Binder design against a DUF4440 domain-containing protein from Bacteroidota

Target sequence: MSKKTSSMTKTLTSLLLIFLLAACAPKNSDYESEIRQVEQAFNDLAASKGIKEAFLTFADDSAVIVRNNQIYKGKSAIGSYFDQSTLQNITLTWEPEFIEVSEDGTLGYTYGPYHFQAEDSTGQQIKSEGLFHTVWKKKSDGSWKYVYD

Starting binder: DSEEDRKFARNLKGLARFAEKRGLPREGLQQFRNSLLFFKELGSKYLVEAARKAVEEWEERVEREEREEREER

Here is the predicted structure of the unmutated complex.
């Protein structure tokens, strides 16, 4: 086959591949769905196993949480933060109001309301509401871990 | 600074507007303050400056709203 025929075939194949990759590439709505699923799994684990286990399970090795104007960096510090609580029967639920994903689908940004309920040491109910802001990173194995909460 | 950094900064602005619509301006301000601490840990001068400006702007908004509430009583 001539050099021109091979070059045109290569060009058409490259254009078709680019088109097929664009047509078959996950859309922003598909990445949004992945983030909704990981947020739901995080919420479900918090409900079933408690907030400490949930936050440690979904934490990246480099994860940071900011609480009470203090930074807790890494899983050990995050775990120690949750170990300080004396509250009982903790319920934490949240749902993303907004989801935004990077163009390459590797970073997710969520925010929305959360609802917190617990009992203190006397059995008194404590309820609060607030806002969460989470950054998710997609790992090489395809799982999502938070890097900031 | 990276596209990820710029997107993070825009998302933070979206959160602040969401907090304002929900009538939670102090929670929005707290999120900017939290982000400022995180961005300082990252060492990103771009993100630190964006968060610092957001904190300054929202401190003024929160103070103005609280002043208006006192005057309505």
């Amino acid at each position: 086959m001539s050099k021109k025929t091979s070059s045109m075939t290569k060009t058409l194949t490259s254009l078709l591949l680019i088109f097929l990759l664009a047509a078959c590439a996950p859309k922003n709505s598909d990445y949004e769905s992945e983030i909704r699923q990981v947020e739901q799994a995080f919420n479900d684990l918090a409900a079933s196993k408690g907030i400490k286990e949930a936050f440690l399970t979904f934490a990246d090795d480099s994860a940071v949480i900011v609480r009470n104007n203090q930074i807790y960096k890494g899983k050990s510090a995050i775990g120690s933060y949750f170990d300080q609580s004396t509250l009982q029967n903790i319920t934490l639920t949240w749902e993303p109001e907004f989801i935004e994903v990077s163009e390459d689908g590797t970073l997710g940004y969520t925010y929305g309301p959360y609802h917190f309920q617990a009992e203190d040491s006397t059995g008194q109910q404590i309820k609060s509401e607030g806002l969460f802001h989470t950054v998710w990173k997609k790992k090489s194995d395809g799982s999502w871990k938070y890097v900031y909460d | 600074d990276s596209e990820e950094d710029r997107k993070f900064a825009r998302n933070l602005k979206g959160l602040a507007r969401f907090a304002e619509k929900r009538g939670l301006p102090r929670e929005g301000l707290q999120q900017f303050r939290n982000s400022l601490l995180f961005f300082k840990e990252l060492g990103s001068k771009y993100l630190v400056e964006a968060a610092r400006k957001a904190v300054e702007e929202w401190e003024e908004r929160v103070e103005r709203e609280e002043r208006e509430e006192r005057e309505e009583r």

All structures and outcomes here are a model's predictions, untested by experiment.

1. What does Leu37→Gln do to the starting binder, the initial baseline? Leu37, in the binder's second helix, rests against the target's Asn69 and Ile71. Predicted binding is weaker. The glutamine only grazes those residues and Val66, probably because its polar amide suits Ile71 less well than leucine does.

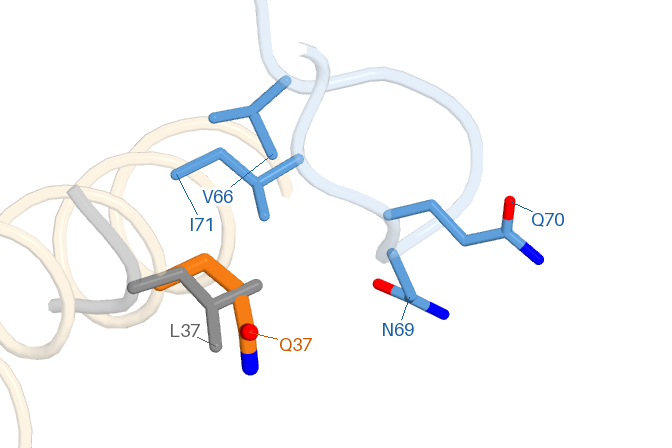
Leu37→Gln beside target Val66, Asn69 and Ile71, with the old side chain gray, the new one orange and target residues blue. Dashes in these pictures mark polar contacts in a single prediction; a bond that most other predictions lack is treated as absent in the text.

2. How does Glu41→His fare, a turn along the same helix? Glu41 lies against the target's Ile71 and forms a salt bridge with its Lys73. The variant ranks higher and becomes the baseline. Histidine gives up the bridge but touches both residues and Val64, while binder Leu37 gains contact with target Val66 and Gln70. Covering this largely nonpolar patch with a ring seems worth more than the charge pair.

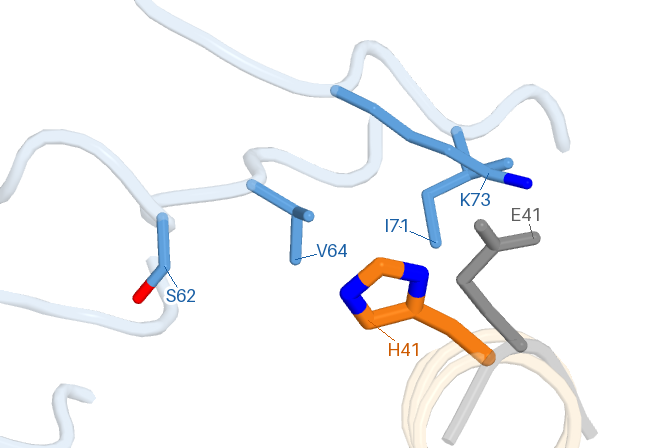
Glu41→His with target Val64, Ile71 and Lys73.

3. What follows from Leu24→Glu with Phe38→Glu? Leu24, in the loop between the helices, touches the target's Leu131; Phe38, in the second helix, sits on its Val64 and Tyr148. The variant is far less likely to bind, by the model, which cannot place it reliably. Putting charges against nonpolar surface is a plausible cause, though either edit could be responsible.

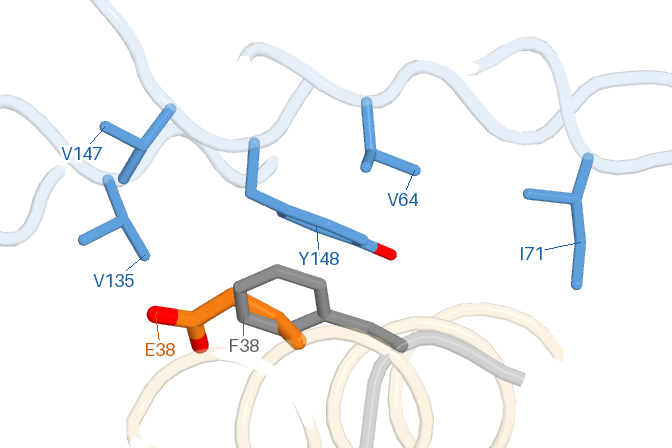
Phe38→Glu with target Val64 and Tyr148.

4. What is the effect of Asn11→Lys, in the first helix? Asn11 nestles against the target's Tyr109 and Tyr111 and hydrogen-bonds to its His133. Predicted affinity falls. Lysine keeps Tyr109 but reaches toward Phe98 and forms a salt bridge with Glu100, leaving Tyr111 and His133. The short amide's fit apparently matters more than the added charge pair.

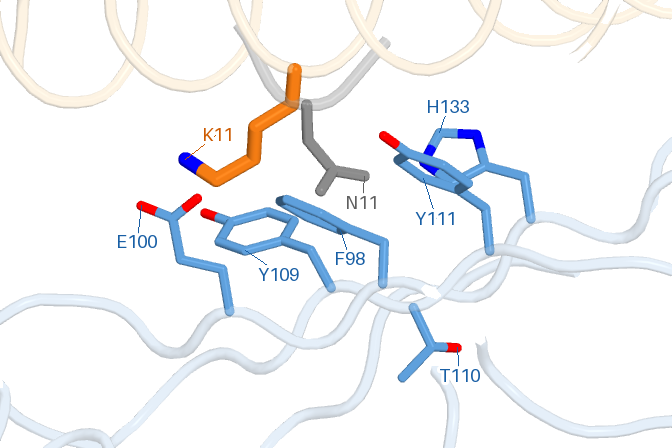
Asn11→Lys with target Glu100, Tyr109, Tyr111 and His133.

5. How do Leu12→His and Phe18→Tyr compare with the baseline? In the first helix, Leu12 touches the target's His133, and Phe18 lies across its Glu97, Tyr111, Gly112, Pro113 and Leu131. The pair is predicted to be neutral and is not kept. His12 still meets His133, and Tyr18 hydrogen-bonds to Glu97 but leaves Pro113. Gains and losses may cancel.

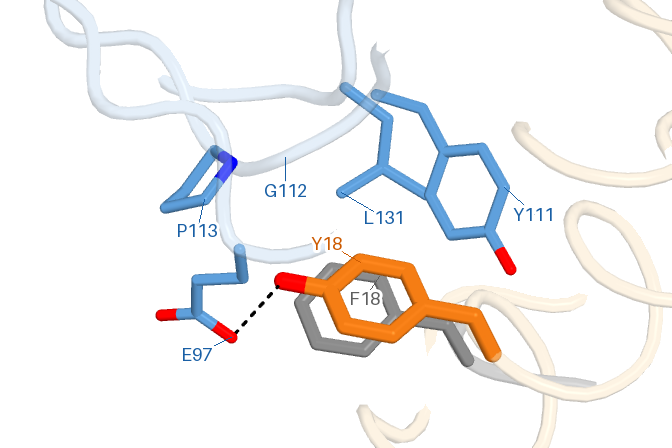
Phe18→Tyr with target Glu97, Tyr111, Pro113 and Leu131.

6. What about Asn11→Phe with Arg22→Leu? Asn11 bonds to the target's His133, while Arg22, ending the first helix, touches its Pro113 and pairs with its Glu129. This variant ranks lower. Phe11 spreads over target residues including Phe98, Tyr109, Tyr111 and His133, and Leu22 merely brushes Leu131. Losing the hydrogen bond, the salt bridge or both may outweigh the broader contact.

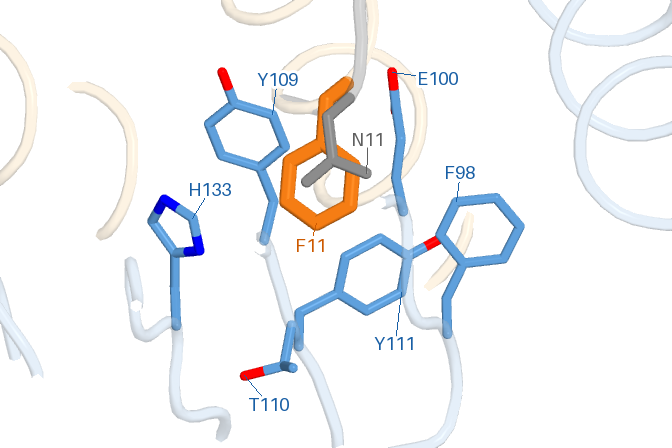
Asn11→Phe with target Phe98, Tyr109, Tyr111 and His133, the old binder laid onto the new pose.

7. Where do Glu27→Met and Ser35→Trp lead? In the second helix, Glu27 rests on the target's Leu131 and Ser35 hardly reaches its Tyr148. Together they are predicted to be deleterious. Met27 touches Gly130 and Leu131; Trp35 meets Tyr148 and hydrogen-bonds to His133. Binder Asn11 loses its own bond to that histidine, so the bulky indole may be displacing a useful partner.

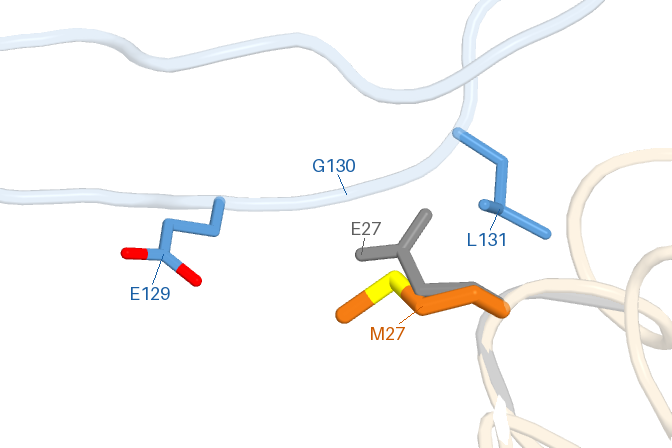
Glu27→Met with target Gly130 and Leu131.

8. What happens with Leu15→Ile and His41→Phe? Leu15, in the first helix, contacts the target's Tyr111, Leu131 and His133, and His41 covers its Val64, Ile71 and Lys73. Predicted affinity falls sharply. Ile15 loses Leu131, Phe41 loses Val64, and binder Asn11 lets go of both target tyrosines and His133. Isoleucine's branching near the backbone may unsettle the first helix's fit, but the edits are not tested separately.

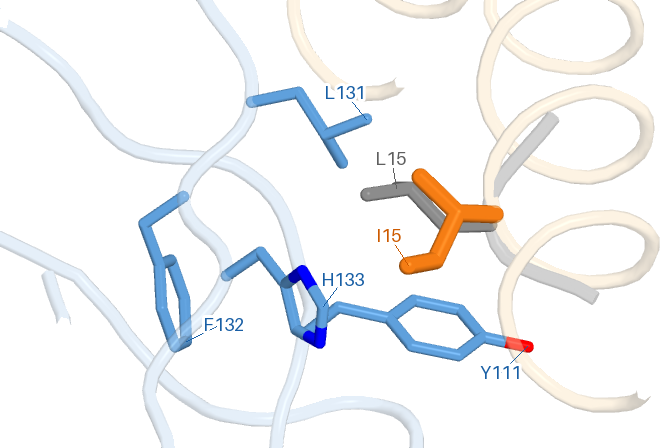
Leu15→Ile with target Tyr111, Leu131 and His133.

9. How does the model judge Asn11→Glu with Phe38→Asp? Asn11 sits among the target's Tyr109, Tyr111 and His133, and Phe38 against its Val64 and Tyr148. It ranks the variant far lower and finds no dependable bound arrangement. As in variant 3, an acid replaces Phe38, suggesting that this patch rejects negative charge, although Glu11 could contribute.

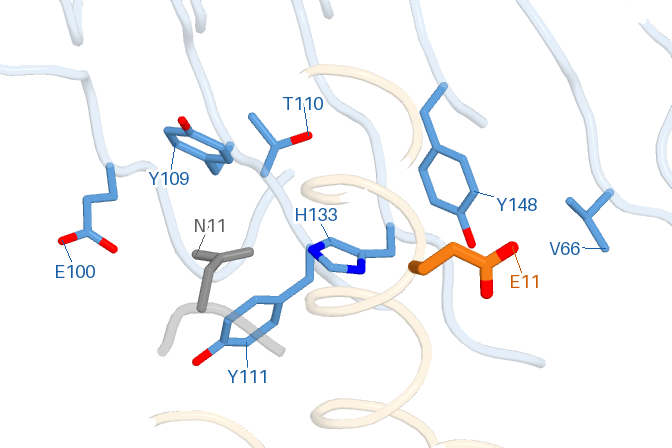
Asn11→Glu with target Tyr109, Tyr111 and His133, the variant laid onto the earlier design's pose.

10. What comes of Phe8→Leu with Ser35→Leu? Phe8, in the first helix, touches the target's Tyr109, His133, Val135 and Tyr148, while Ser35 only skims Tyr148. Predicted binding is much stronger, and both edits enter the baseline. Leu8 meets Leu107, and Leu35 takes over contact with His133 and Tyr148. Binder Lys7 gains a salt bridge to target Asp104 and hydrogen bonds with Thr106 and Tyr109. Shifting bulk between the helices may let the binder seat better.

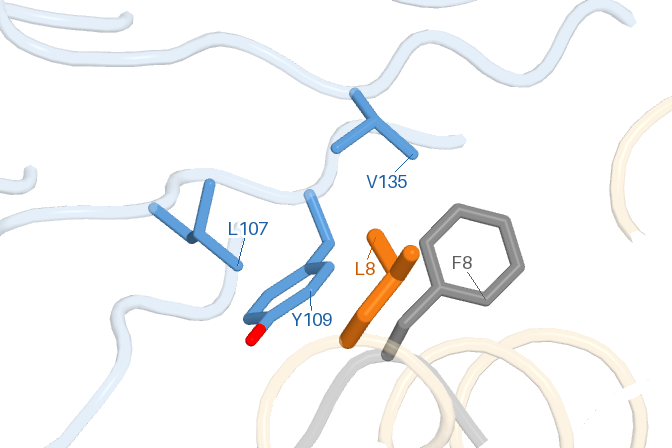
Phe8→Leu with target Leu107, Tyr109 and Val135, the old binder laid onto the new pose.

11. What do Arg17→Glu and Leu35→Arg do? Arg17, in the first helix, touches the target's Phe98 and pairs with its Glu100; Leu35 lies against its His133 and Tyr148. The variant is less likely to bind, by the model. Glu17 puts like charges together near Glu100, and Arg35 keeps leucine's partners while hydrogen-bonding to His133. Repulsion or a partly buried charge could explain the decline.

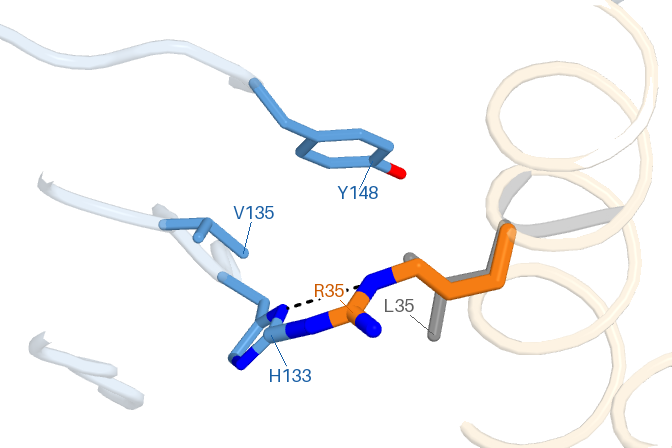
Leu35→Arg with target His133 and Tyr148.

12. And if Arg17→Glu comes with Phe18→Met? Arg17 has its bridge to the target's Glu100, and Phe18 spans its Glu97, Phe98, Tyr111, Gly112 and Leu131. Predicted affinity is about unchanged, so the baseline stays. Glu17 just brushes Phe98, and Met18 retains Tyr111, Gly112 and Leu131. The bridge looks dispensable, which casts suspicion on Arg35 in variant 11.

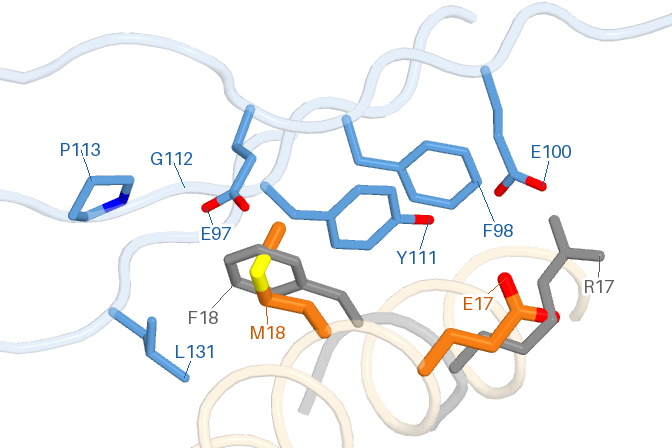
Phe18→Met and Arg17→Glu with target Phe98, Glu100, Tyr111 and Leu131.

13. How does Phe18→Tyr fare alongside Arg22→Asn? Both binder residues now meet the target's Glu97, Phe18 with its ring and Arg22 through a salt bridge. The pair is predicted to be beneficial and is carried forward. Tyr18 keeps the ring's contacts and hydrogen-bonds to Glu97, which Asn22 scarcely reaches; binder Arg10 gains a bridge to target Glu100. Tyrosine brought no net gain in variant 5, so any benefit may depend on the shorter neighbour or the changed baseline.

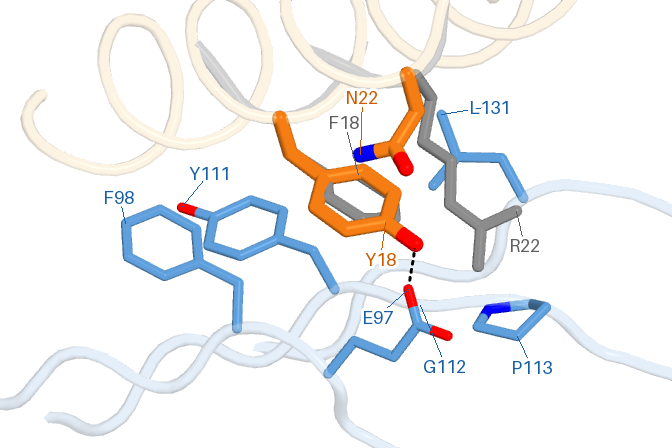
Phe18→Tyr and Arg22→Asn with target Glu97, Phe98, Tyr111 and Leu131.

14. What is the result of Lys7→Arg with Gly28→Trp? Lys7 touches the target's Ser102 and Leu107 and bonds with its Asp104, Thr106 and Tyr109; Gly28, in the second helix, is barely within reach of its Leu131. Predicted binding is much weaker. Arg7 loses the Thr106 bond, Trp28 presses on Leu131, and binder Arg10 releases target Glu100 and Val101. Either larger side chain might push the binder out of position.

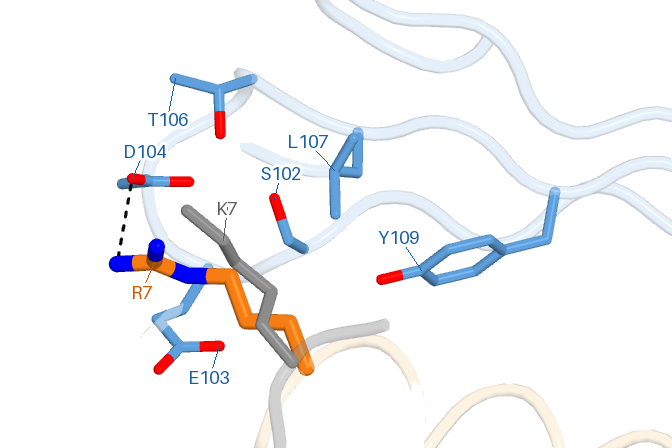
Lys7→Arg with target Asp104, Thr106, Leu107 and Tyr109.

15. What changes with Arg10→Thr and Phe38→Leu? Arg10, in the first helix, lies along the target's Tyr109, pairs with its Glu100 and bonds to its Val101 backbone; Phe38 covers its Val64 and Tyr148. The variant ranks lower. Thr10 retains only Tyr109. Leu38 keeps both partners, but binder Gln30 and Gln31 lose hydrogen bonds to target Asn69 and Tyr148, respectively. The lost polar links probably contribute, though neither edit is isolated.

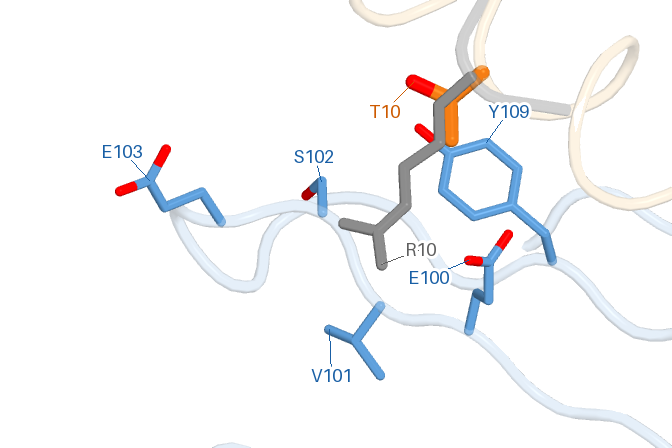
Arg10→Thr with target Glu100, Val101 and Tyr109.

16. How do Glu27→Asp and Leu35→Arg perform? Glu27 leans on the target's Leu131, and Leu35 on its His133 and Tyr148. By the model, binding becomes far less likely. Both replacements keep those partners and Arg35 again bonds to His133, but binder Arg10 loses target Glu100 and Val101. Arg35 is again suspect, although the local contacts do not explain so large a drop.

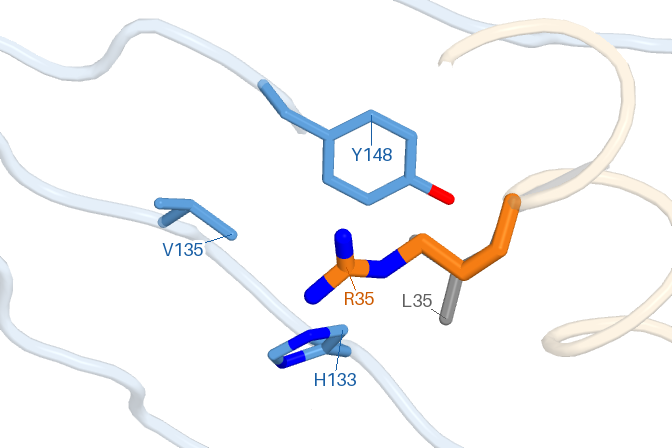
Leu35→Arg with target His133, Val135 and Tyr148.

17. What does Lys7→Met do alone? Lys7 lays its chain against the target's Ser102 and Leu107 and bonds with its Asp104, Thr106 and Tyr109. Predicted affinity falls. Methionine still touches Ser102, Leu107 and Tyr109 but makes none of those bonds, suggesting that lysine's charged tip matters beside this acidic loop.

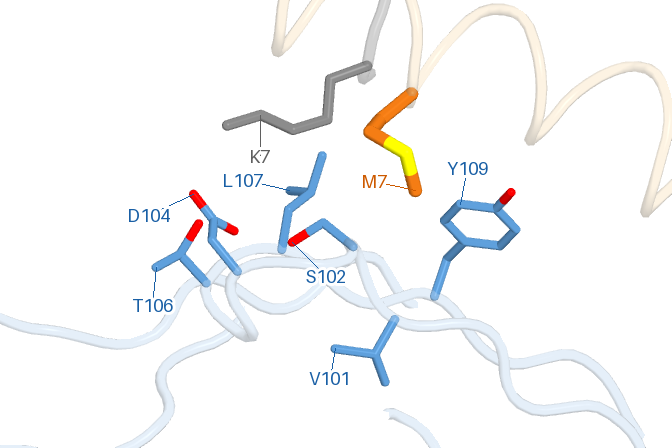
Lys7→Met with target Asp104, Thr106, Leu107 and Tyr109.

The best design is variant 13, which carries Phe8→Leu, Phe18→Tyr, Arg22→Asn, Ser35→Leu and Glu41→His. It ranks far above the start, and the model is confident of its interface.

Final binder: DSEEDRKLARNLKGLARYAEKNGLPREGLQQFRNLLLFFKHLGSKYLVEAARKAVEEWEERVEREEREEREER

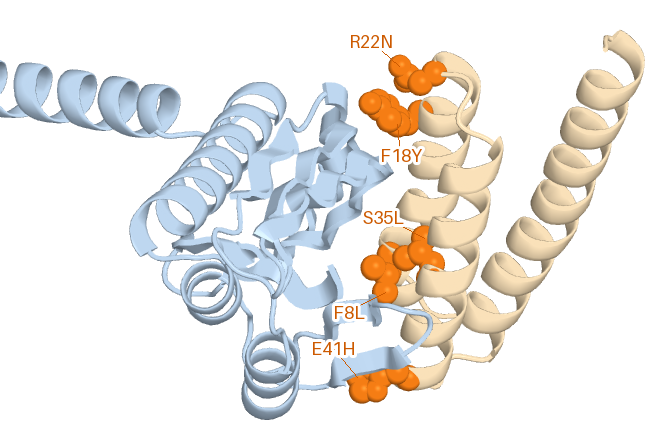
The final complex, with the target pale blue, the binder pale orange and side chains that differ from the start as orange spheres.

The predictions favor two helices covering the target's nonpolar and aromatic strand surface, with polar links around it. On the binder's first helix, they favor Lys7 by target Asp104 and Thr106, Arg10 by Glu100, a small amide at 11 by His133, leucine at 15 on Tyr111, and tyrosine at 18, paired with Asn22, by Glu97. Leucines at binder positions 8 and 35 are favored together, meeting target Leu107 and Val135, and His133 and Tyr148, respectively. The second helix also does best with Leu37 near target Asn69, Phe38 on Val64 and Tyr148, and His41 across Val64, Ile71 and Lys73.

Single edits argue against methionine at binder position 7, lysine at 11 and glutamine at 37. Paired edits, less conclusively, warn against acids at 38, arginine or tryptophan at 35, isoleucine at 15 with phenylalanine at 41, and arginine at 7 with tryptophan at 28. The predictions do not favor a new salt bridge or broader contact that costs the binder its existing fit around the target's Tyr111 and His133.